# Design review: a minibinder against an HPr domain-containing protein

The binder covers a largely hydrophobic surface on an HPr domain-containing protein from Bacillota, formed by two helical stretches and their adjoining loops.

Target sequence: MCSIMIQLHSIKELHSFIDIINEYPGSYEIAKGSYAVNAKSLMTLLSLDLSKPFKLIISSENADEVLNKIQPFILHE

Starting binder, 85 residues: NNIEKIFIRLLRKEQRRNPVAISRKLLRYFFRLFRRDGSLDLFAGFLEVFAEFNEDRRKDYREIKKAVENGEDKKVEELIDKYFQ

Modelled complex:
Amino acid sequence: MCSIMIQLHSIKELHSFIDIINEYPGSYEIAKGSYAVNAKSLMTLLSLDLSKPFKLIISSENADEVLNKIQPFILHE
Amino acid sequence: NNIEKIFIRLLRKEQRRNPVAISRKLLRYFFRLFRRDGSLDLFAGFLEVFAEFNEDRRKDYREIKKAVENGEDKKVEELIDKYFQ
């Protein structure tokens, strides 16, 4: 299990992100206060305030591959 | 375009698997988000998918879709307020 901060600035970036994570098995969650929601859900991602970063929680044997592909969206501050 | 077709396909798949009622707040938020991003054609497609999977609300979604296609932003907001909770 690992976590990373993601920022998506547009609907086009959101599409790229969801397309990537939907290619892989495992659990992909977004932290929402005291609970987590499914990061593979288009409705969930569209409901986010895209002006703000969110925390992605990855529980997958493919985490390294996923992290490599989503590098453009990782917040490196 | 290809990005819009993929989004509509994903939405349709999600609604088929787990249809959900959409609230007034969320529908208004989507309208404003897609307008800000210049993607109102995509929002019209979303409304059609919701119409496909919600027989009770089909006419309401399609009336809003028509207002979107006509560029009647104020009417879109009014119809969302009128038909949704």
């Amino acid at each position: 299990m690992c976590s990373i901060m993601i920022q998506l600035h547009s609907i086009k970036e959101l599409h790229s992100f969801i397309d990537i994570i939907n290619e892989y098995p495992g659990s992909y969650e977004i932290a929402k206060g005291s609970y987590a929601v499914n990061a593979k859900s288009l409705m969930t991602l569209l409901s986010l305030d895209l002006s703000k970063p969110f925390k992605l929680i990855i529980s997958s044997e493919n985490a390294d591959e996923v992290l490599n592909k989503i590098q453009p969206f990782i917040l490196h501050e | 375009n290809n990005i819009e077709k993929i989004f509509i396909r994903l939405l349709r798949k999600e609604q088929r698997r787990n249809p959900v009622a959409i609230s007034r707040k969320l529908l208004r938020y989507f309208f404003r988000l897609f307008r800000r991003d210049g993607s109102l054609d995509l929002f019209a497609g979303f409304l059609e998918v919701f119409a496909e999977f919600n027989e009770d609300r089909r006419k309401d979604y399609r009336e809003i879709k028509k207002a979107v296609e006509n560029g009647e932003d104020k009417k879109v907001e009014e119809l969302i307020d009128k038909y949704f909770q």

One side of this surface includes target I11, L14, H15 and I18, and the other runs from target S41 to L48. All structures and outcomes here are computed, not measured, so real binding may differ.

Each variant is made from and compared with the template, the best design so far, which is initially the starting binder. Target residues are always labelled as such; all others are the binder's.

## F7R/L10E

In helix 1, F7 rests against target L14 and H15, and L10 against target I18. My read on F7R/L10E is a predicted loss in affinity. The variant cannot be placed reliably on the target. Putting charges on hydrophobic contacts is a plausible cause, though the two edits cannot be judged separately.

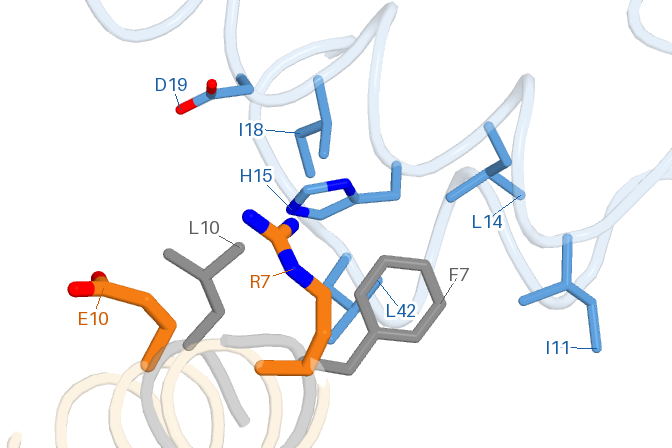
F7R/L10E laid onto the template's pose near target L14, H15 and I18, with old side chains gray, new ones orange and target residues blue. In every panel, a dashed line is a polar contact in that particular model; some don't hold up in repeat predictions, and the text doesn't count them.

## E14L/F30L

E14 in helix 1 hydrogen-bonds to target S41 and the backbone of target L42 and M43, while F30 in helix 2 contacts target M43 and L46. The pair is predicted to be affinity-reducing. No dependable bound arrangement emerges. Leucine cannot make glutamate's hydrogen bonds and is smaller than phenylalanine, so either edit could contribute.

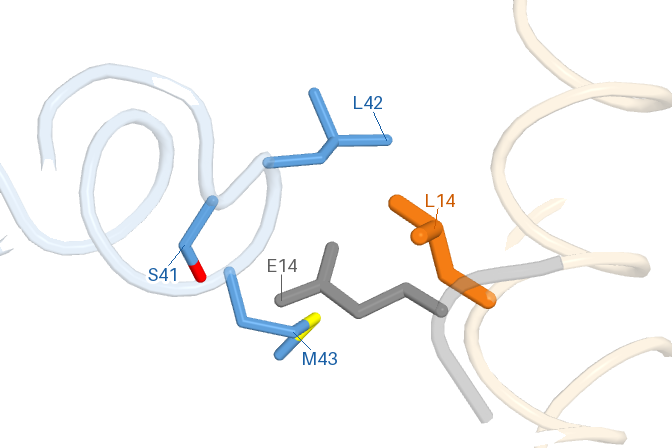
E14L beside target S41, L42 and M43.

## F7N/F46W

F7 touches target L14 and H15, and F46 in helix 3 meets target L46. Under F7N/F46W, modelled binding is worse. The binder's placement becomes uncertain. Asparagine may offer too little nonpolar surface, or tryptophan may be too bulky for its site.

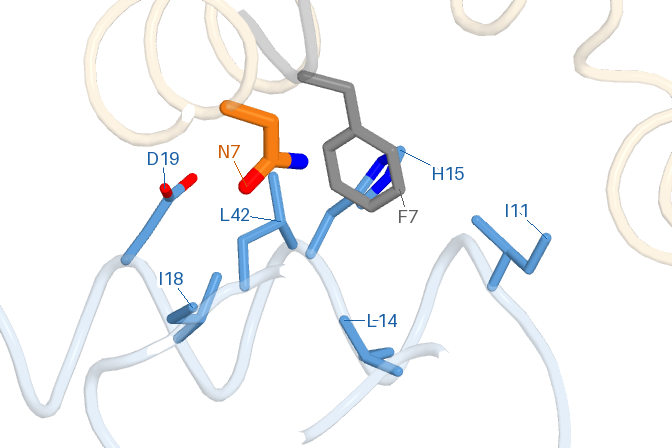
F7N with target L14, H15 and neighboring residues.

## D37F

D37 in helix 2 lies against target I11 and hydrogen-bonds to its backbone. The thing to know about D37F is that it is expected to weaken the interaction. There is no trustworthy pose to inspect, but a phenyl ring cannot accept that hydrogen bond and may leave a backbone group without a partner.

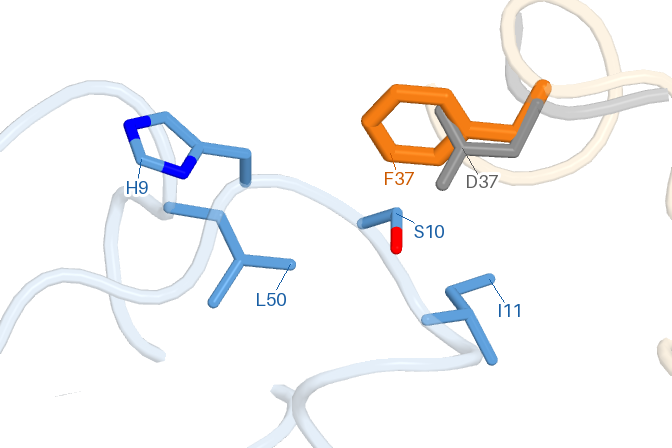
D37F laid onto the template's pose near target H9, S10, I11 and L50.

## Y29H

Y29 in helix 2 contacts target S47 and hydrogen-bonds to the backbone of target L48. In the Y29H variant, predicted binding is far stronger than in the template. H29 still touches target S47 but bonds to the backbone of target L46. The shorter ring may let helix 2 settle more comfortably while keeping a polar anchor. This variant becomes the template.

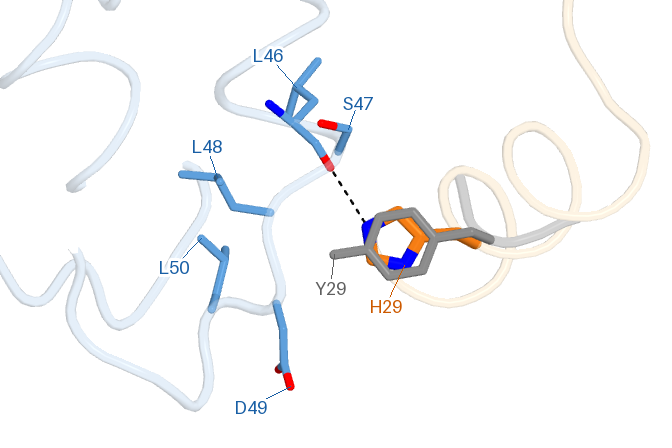
Y29H beside target L46, S47 and L48.

## F30I

F30, the next residue along helix 2, sits against target M43 and L46. Computed binding improves after F30I. I30 touches only target L46, but new contacts form between F7 and target L46, L11 and target L42, and L33 and target L50, while F7 leaves target I11. The smaller, branched side chain probably lets the surrounding residues fit better. F30I joins the template.

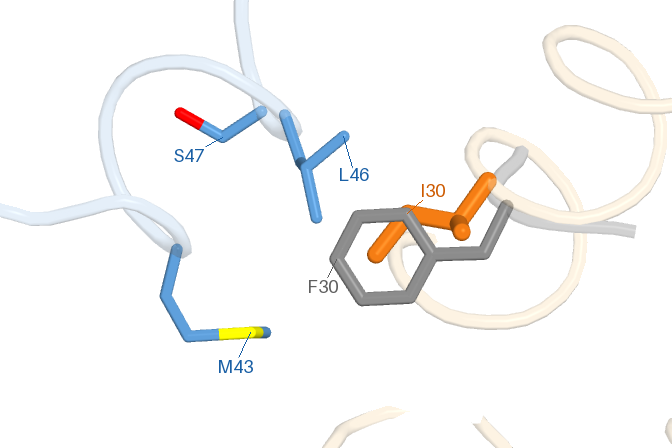
F30I with target M43, L46 and S47.

## D37L

In this template, D37 touches target S10 and I11 and bonds to the latter's backbone. I read D37L as a loss in predicted affinity. Leucine still touches both residues but gives up the hydrogen bond, and several other contacts shift. Together with D37F, this suggests that hydrophobic bulk is a poor substitute for an acceptor here.

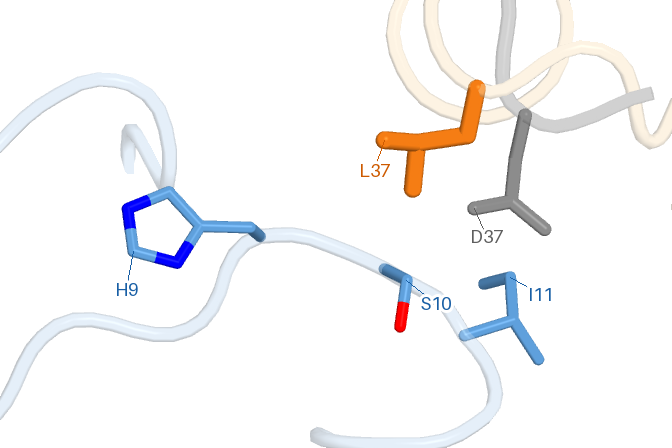
D37L beside target H9, S10 and I11.

## E14A

E14 lies over target S41 and M43, with hydrogen bonds to target S41 and the backbone of target L42. E14A is modelled as strongly affinity-reducing. The variant has no well-defined docking position. Alanine removes both the hydrogen-bonding group and most of the side chain's surface, probably leaving this patch uncovered.

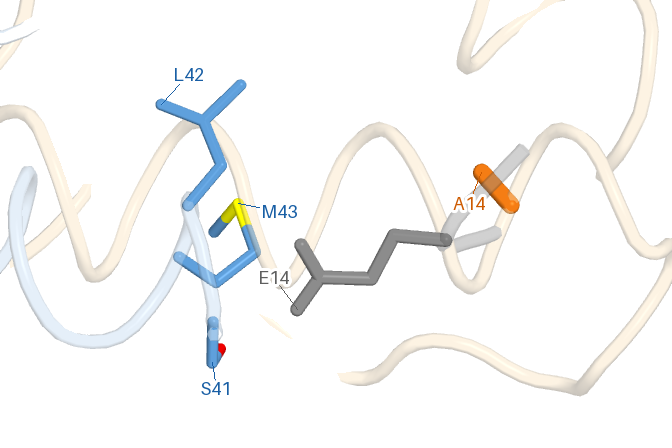
E14A laid onto the template's pose near target S41, L42 and M43.

## R35K

R35 in helix 2 has no lasting contact with the target. Under R35K, predicted binding is essentially unaffected. Lysine also stays clear of the target, although F7 loses contact with target H15. A swap that keeps the charge away from the interface seems to matter little, and the template retains R35.

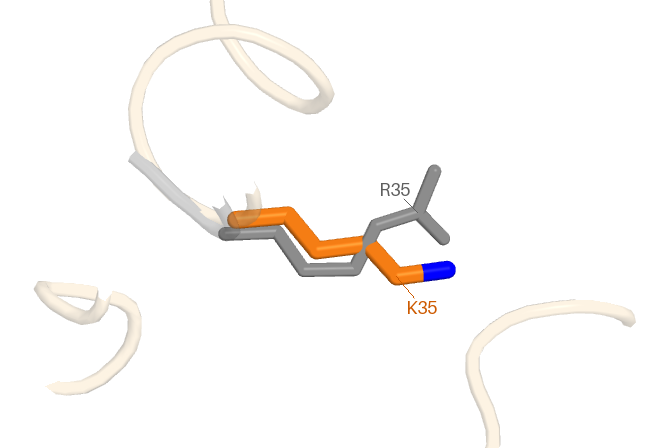
R35K, with no target residue close enough to be drawn.

## I3E

I3, early in helix 1, leans on target H15. In the prediction, I3E strengthens the interaction with the target. E3 only grazes target K12 and H15, so direct contacts explain little. Glutamate may suit this peripheral spot through attraction to the lysine, or by stabilizing the start of its own helix. I3E is carried forward.

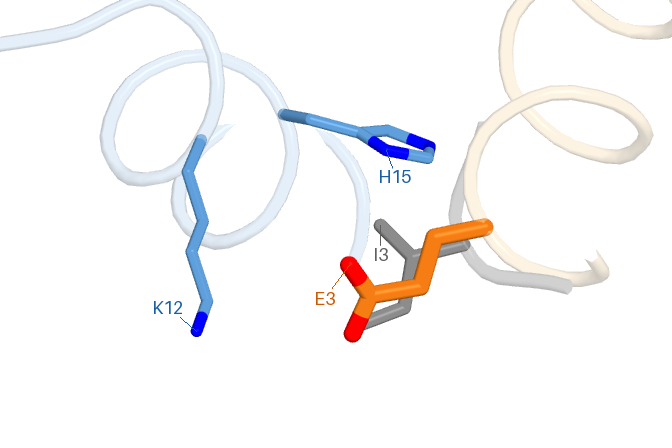
I3E near target K12 and H15.

## L26I

L26 in helix 2 touches target S47. In the L26I variant, binding is expected to be about as strong as in the template. Isoleucine makes the same contact, suggesting that branching matters little at this size. The template keeps L26.

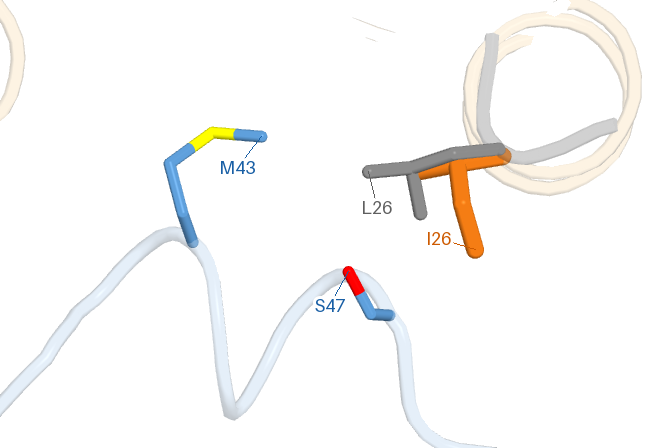
L26I with target M43 and S47.

## L26F

The same leucine, resting on target S47, now becomes an aromatic residue. Modelled binding deteriorates sharply after L26F. The ring reaches target M43, L46 and S47, but F7 trades target L46 for target L14, and L10 loses target I18 and L42. The added bulk appears to gain local contact at the cost of dislodging helix 1.

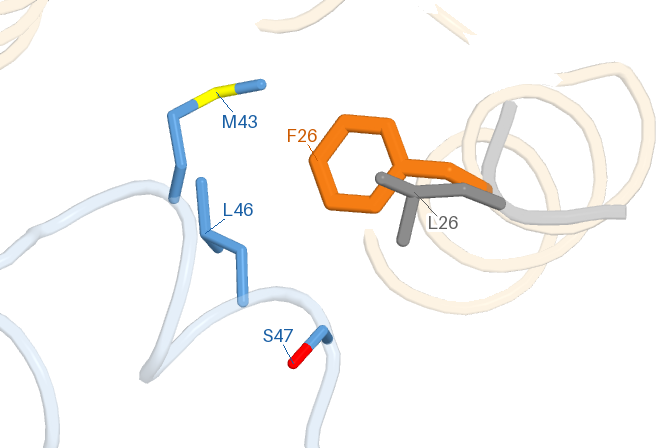
L26F against target M43, L46 and S47.

## L26S

This edit puts a small polar residue where L26 meets target S47. My read on L26S is that computed affinity falls. Serine makes no persistent target contact, and E14 loses its bond to the backbone of target M43. Position 26 seems to need enough bulk to reach the surface without crowding it.

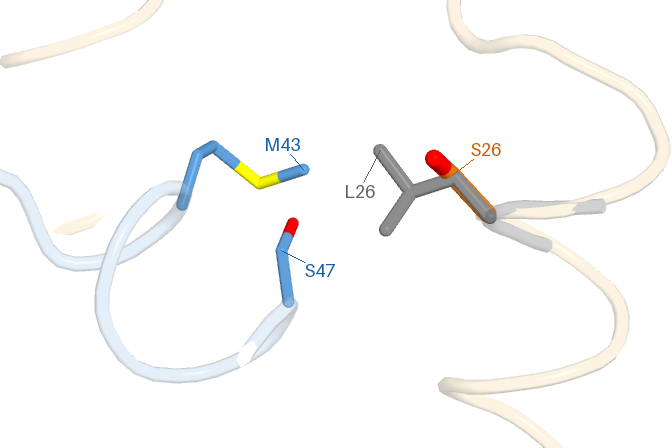
L26S near target M43 and S47.

## F7Q

In the current template, F7 spans target H15, L42 and L46. The prediction marks F7Q as affinity-reducing. Glutamine keeps target H15 and adds a hydrogen bond to target D19, but touches neither leucine. The new bond probably cannot repay the lost hydrophobic packing, which also fits the earlier pairs containing F7R and F7N.

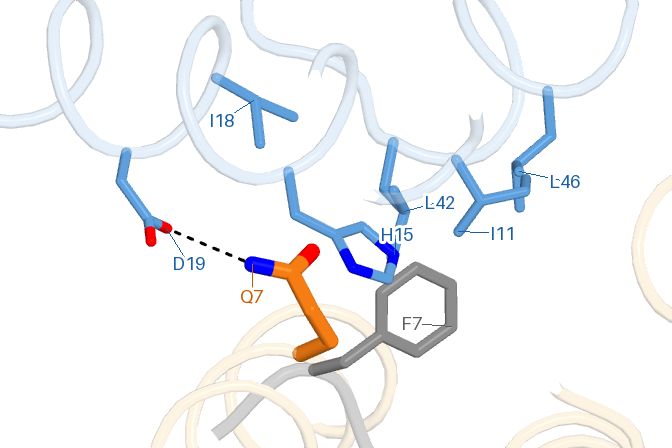
F7Q among target H15, D19, L42 and L46.

## L26F/D37Q

L26 contacts target S47, while D37 touches target S10 and I11 and bonds to the latter's backbone. Under L26F/D37Q, expected binding is far worse. Q37 preserves the aspartate's contacts, including the hydrogen bond. F26 again spreads onto target M43 and L46, and F34 loses target L46. Since L26F alone carries a large predicted penalty, it is the likely cause, and the effect of D37Q remains unresolved.

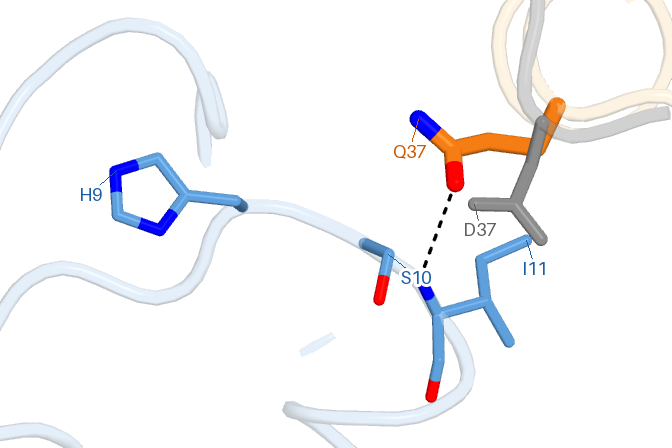
D37Q beside target H9, S10 and I11.

## I6K/S39L

I6 in helix 1 touches target H15, whereas S39 in helix 3 has no consistent target partner. The point to know about I6K/S39L is that it strengthens the modelled interaction. K6 forms a salt bridge with target D19, and L39 settles against target I11. Either or both may account for the gain, which comes despite E3 approaching the like-charged target D19 and some lost packing on target M43 and L46. Both edits enter the template.

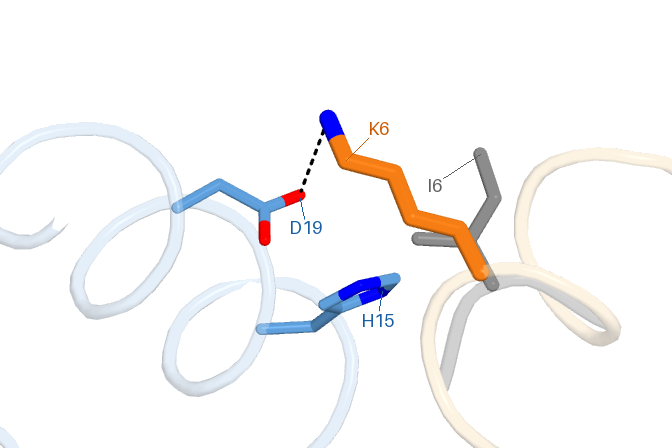
I6K with target H15 and D19.

## L33V

L33 in helix 2 contacts target I11 and L50. In the L33V variant, computed binding is about as strong as in the template. Valine keeps target I11 but no longer reaches target L50, while F7 regains target L46 and F46 regains target M43. Such adjustments may offset the shorter side chain. L33 stays in the template.

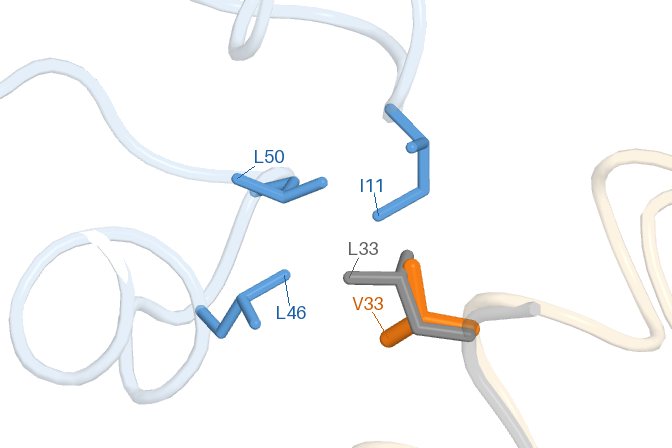
L33V near target I11, L46 and L50.

## E14F

E14 now lies against target S41 and L42, hydrogen-bonding to target S41 and the backbone of target L42 and M43. Predicted binding remains comparable after E14F. The hydrogen bonds disappear, and the ring lies across target S41 and M43. Broad packing can apparently replace the polar network, something alanine cannot offer. The template retains E14.

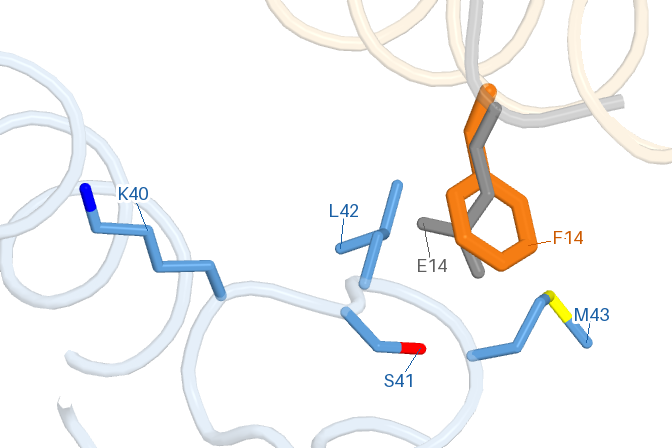
E14F beside target K40, S41, L42 and M43.

## L33F

This edit enlarges L33, which touches target I11 and L50. I read L33F as a drop in expected affinity. Phenylalanine keeps both partners and adds target S10, so the contacts do not explain the result. Crowding is possible, given that the smaller valine is tolerated. The template is unchanged.

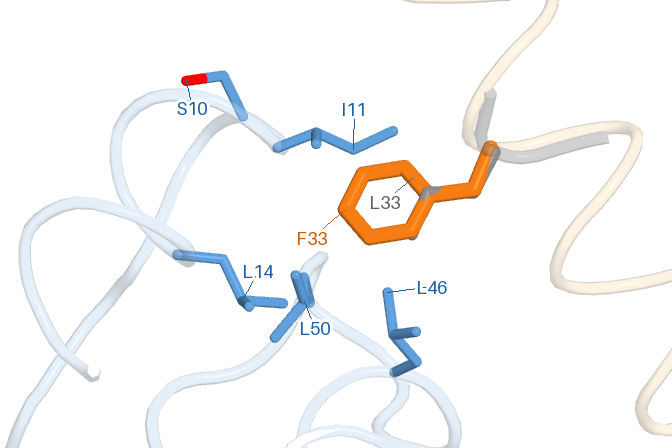
L33F among target S10, I11 and L50.

## The best design: I3E/I6K/Y29H/F30I/S39L

Final sequence: NNEEKKFIRLLRKEQRRNPVAISRKLLRHIFRLFRRDGLLDLFAGFLEVFAEFNEDRRKDYREIKKAVENGEDKKVEELIDKYFQ

This design is predicted to bind far better than the start, and its interface is modelled with confidence. Y29H is the largest single step.

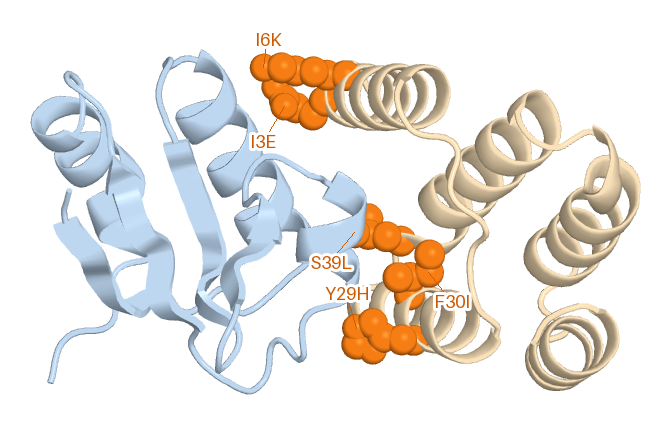
The whole final complex, with the target pale blue, the binder pale orange and side chains that differ from the start as orange spheres.

## What this target wants from a binder

The predictions favor a hydrophobic center over target I11, L42, M43 and L46, supplied by F7, L10, L11, I30, F34, F46 and F50. Position 7 does best with its nonpolar ring. Along helix 2, moderate aliphatic side chains are preferred: leucine or isoleucine at 26, isoleucine at 30, and leucine or valine at 33.

Around that center, they favor polar partners for the target's backbone: histidine at 29 for target L46 and L48, and aspartate at 37 for target I11. Position 14 needs to cover the patch around target S41, with either glutamate's hydrogen bonds or phenylalanine's surface. At the rim, glutamate at 3 is favored, as is the combination of lysine at 6 facing target D19 and leucine at 39 against target I11, tested only together.

The predictions argue against phenylalanine at 26, 30 or 33, very small residues at 14 or 26, polar replacements at 7, and hydrophobic replacements at 37. A larger side chain can touch more of this target and still lower predicted affinity, so each edit is best judged by how the whole interface responds.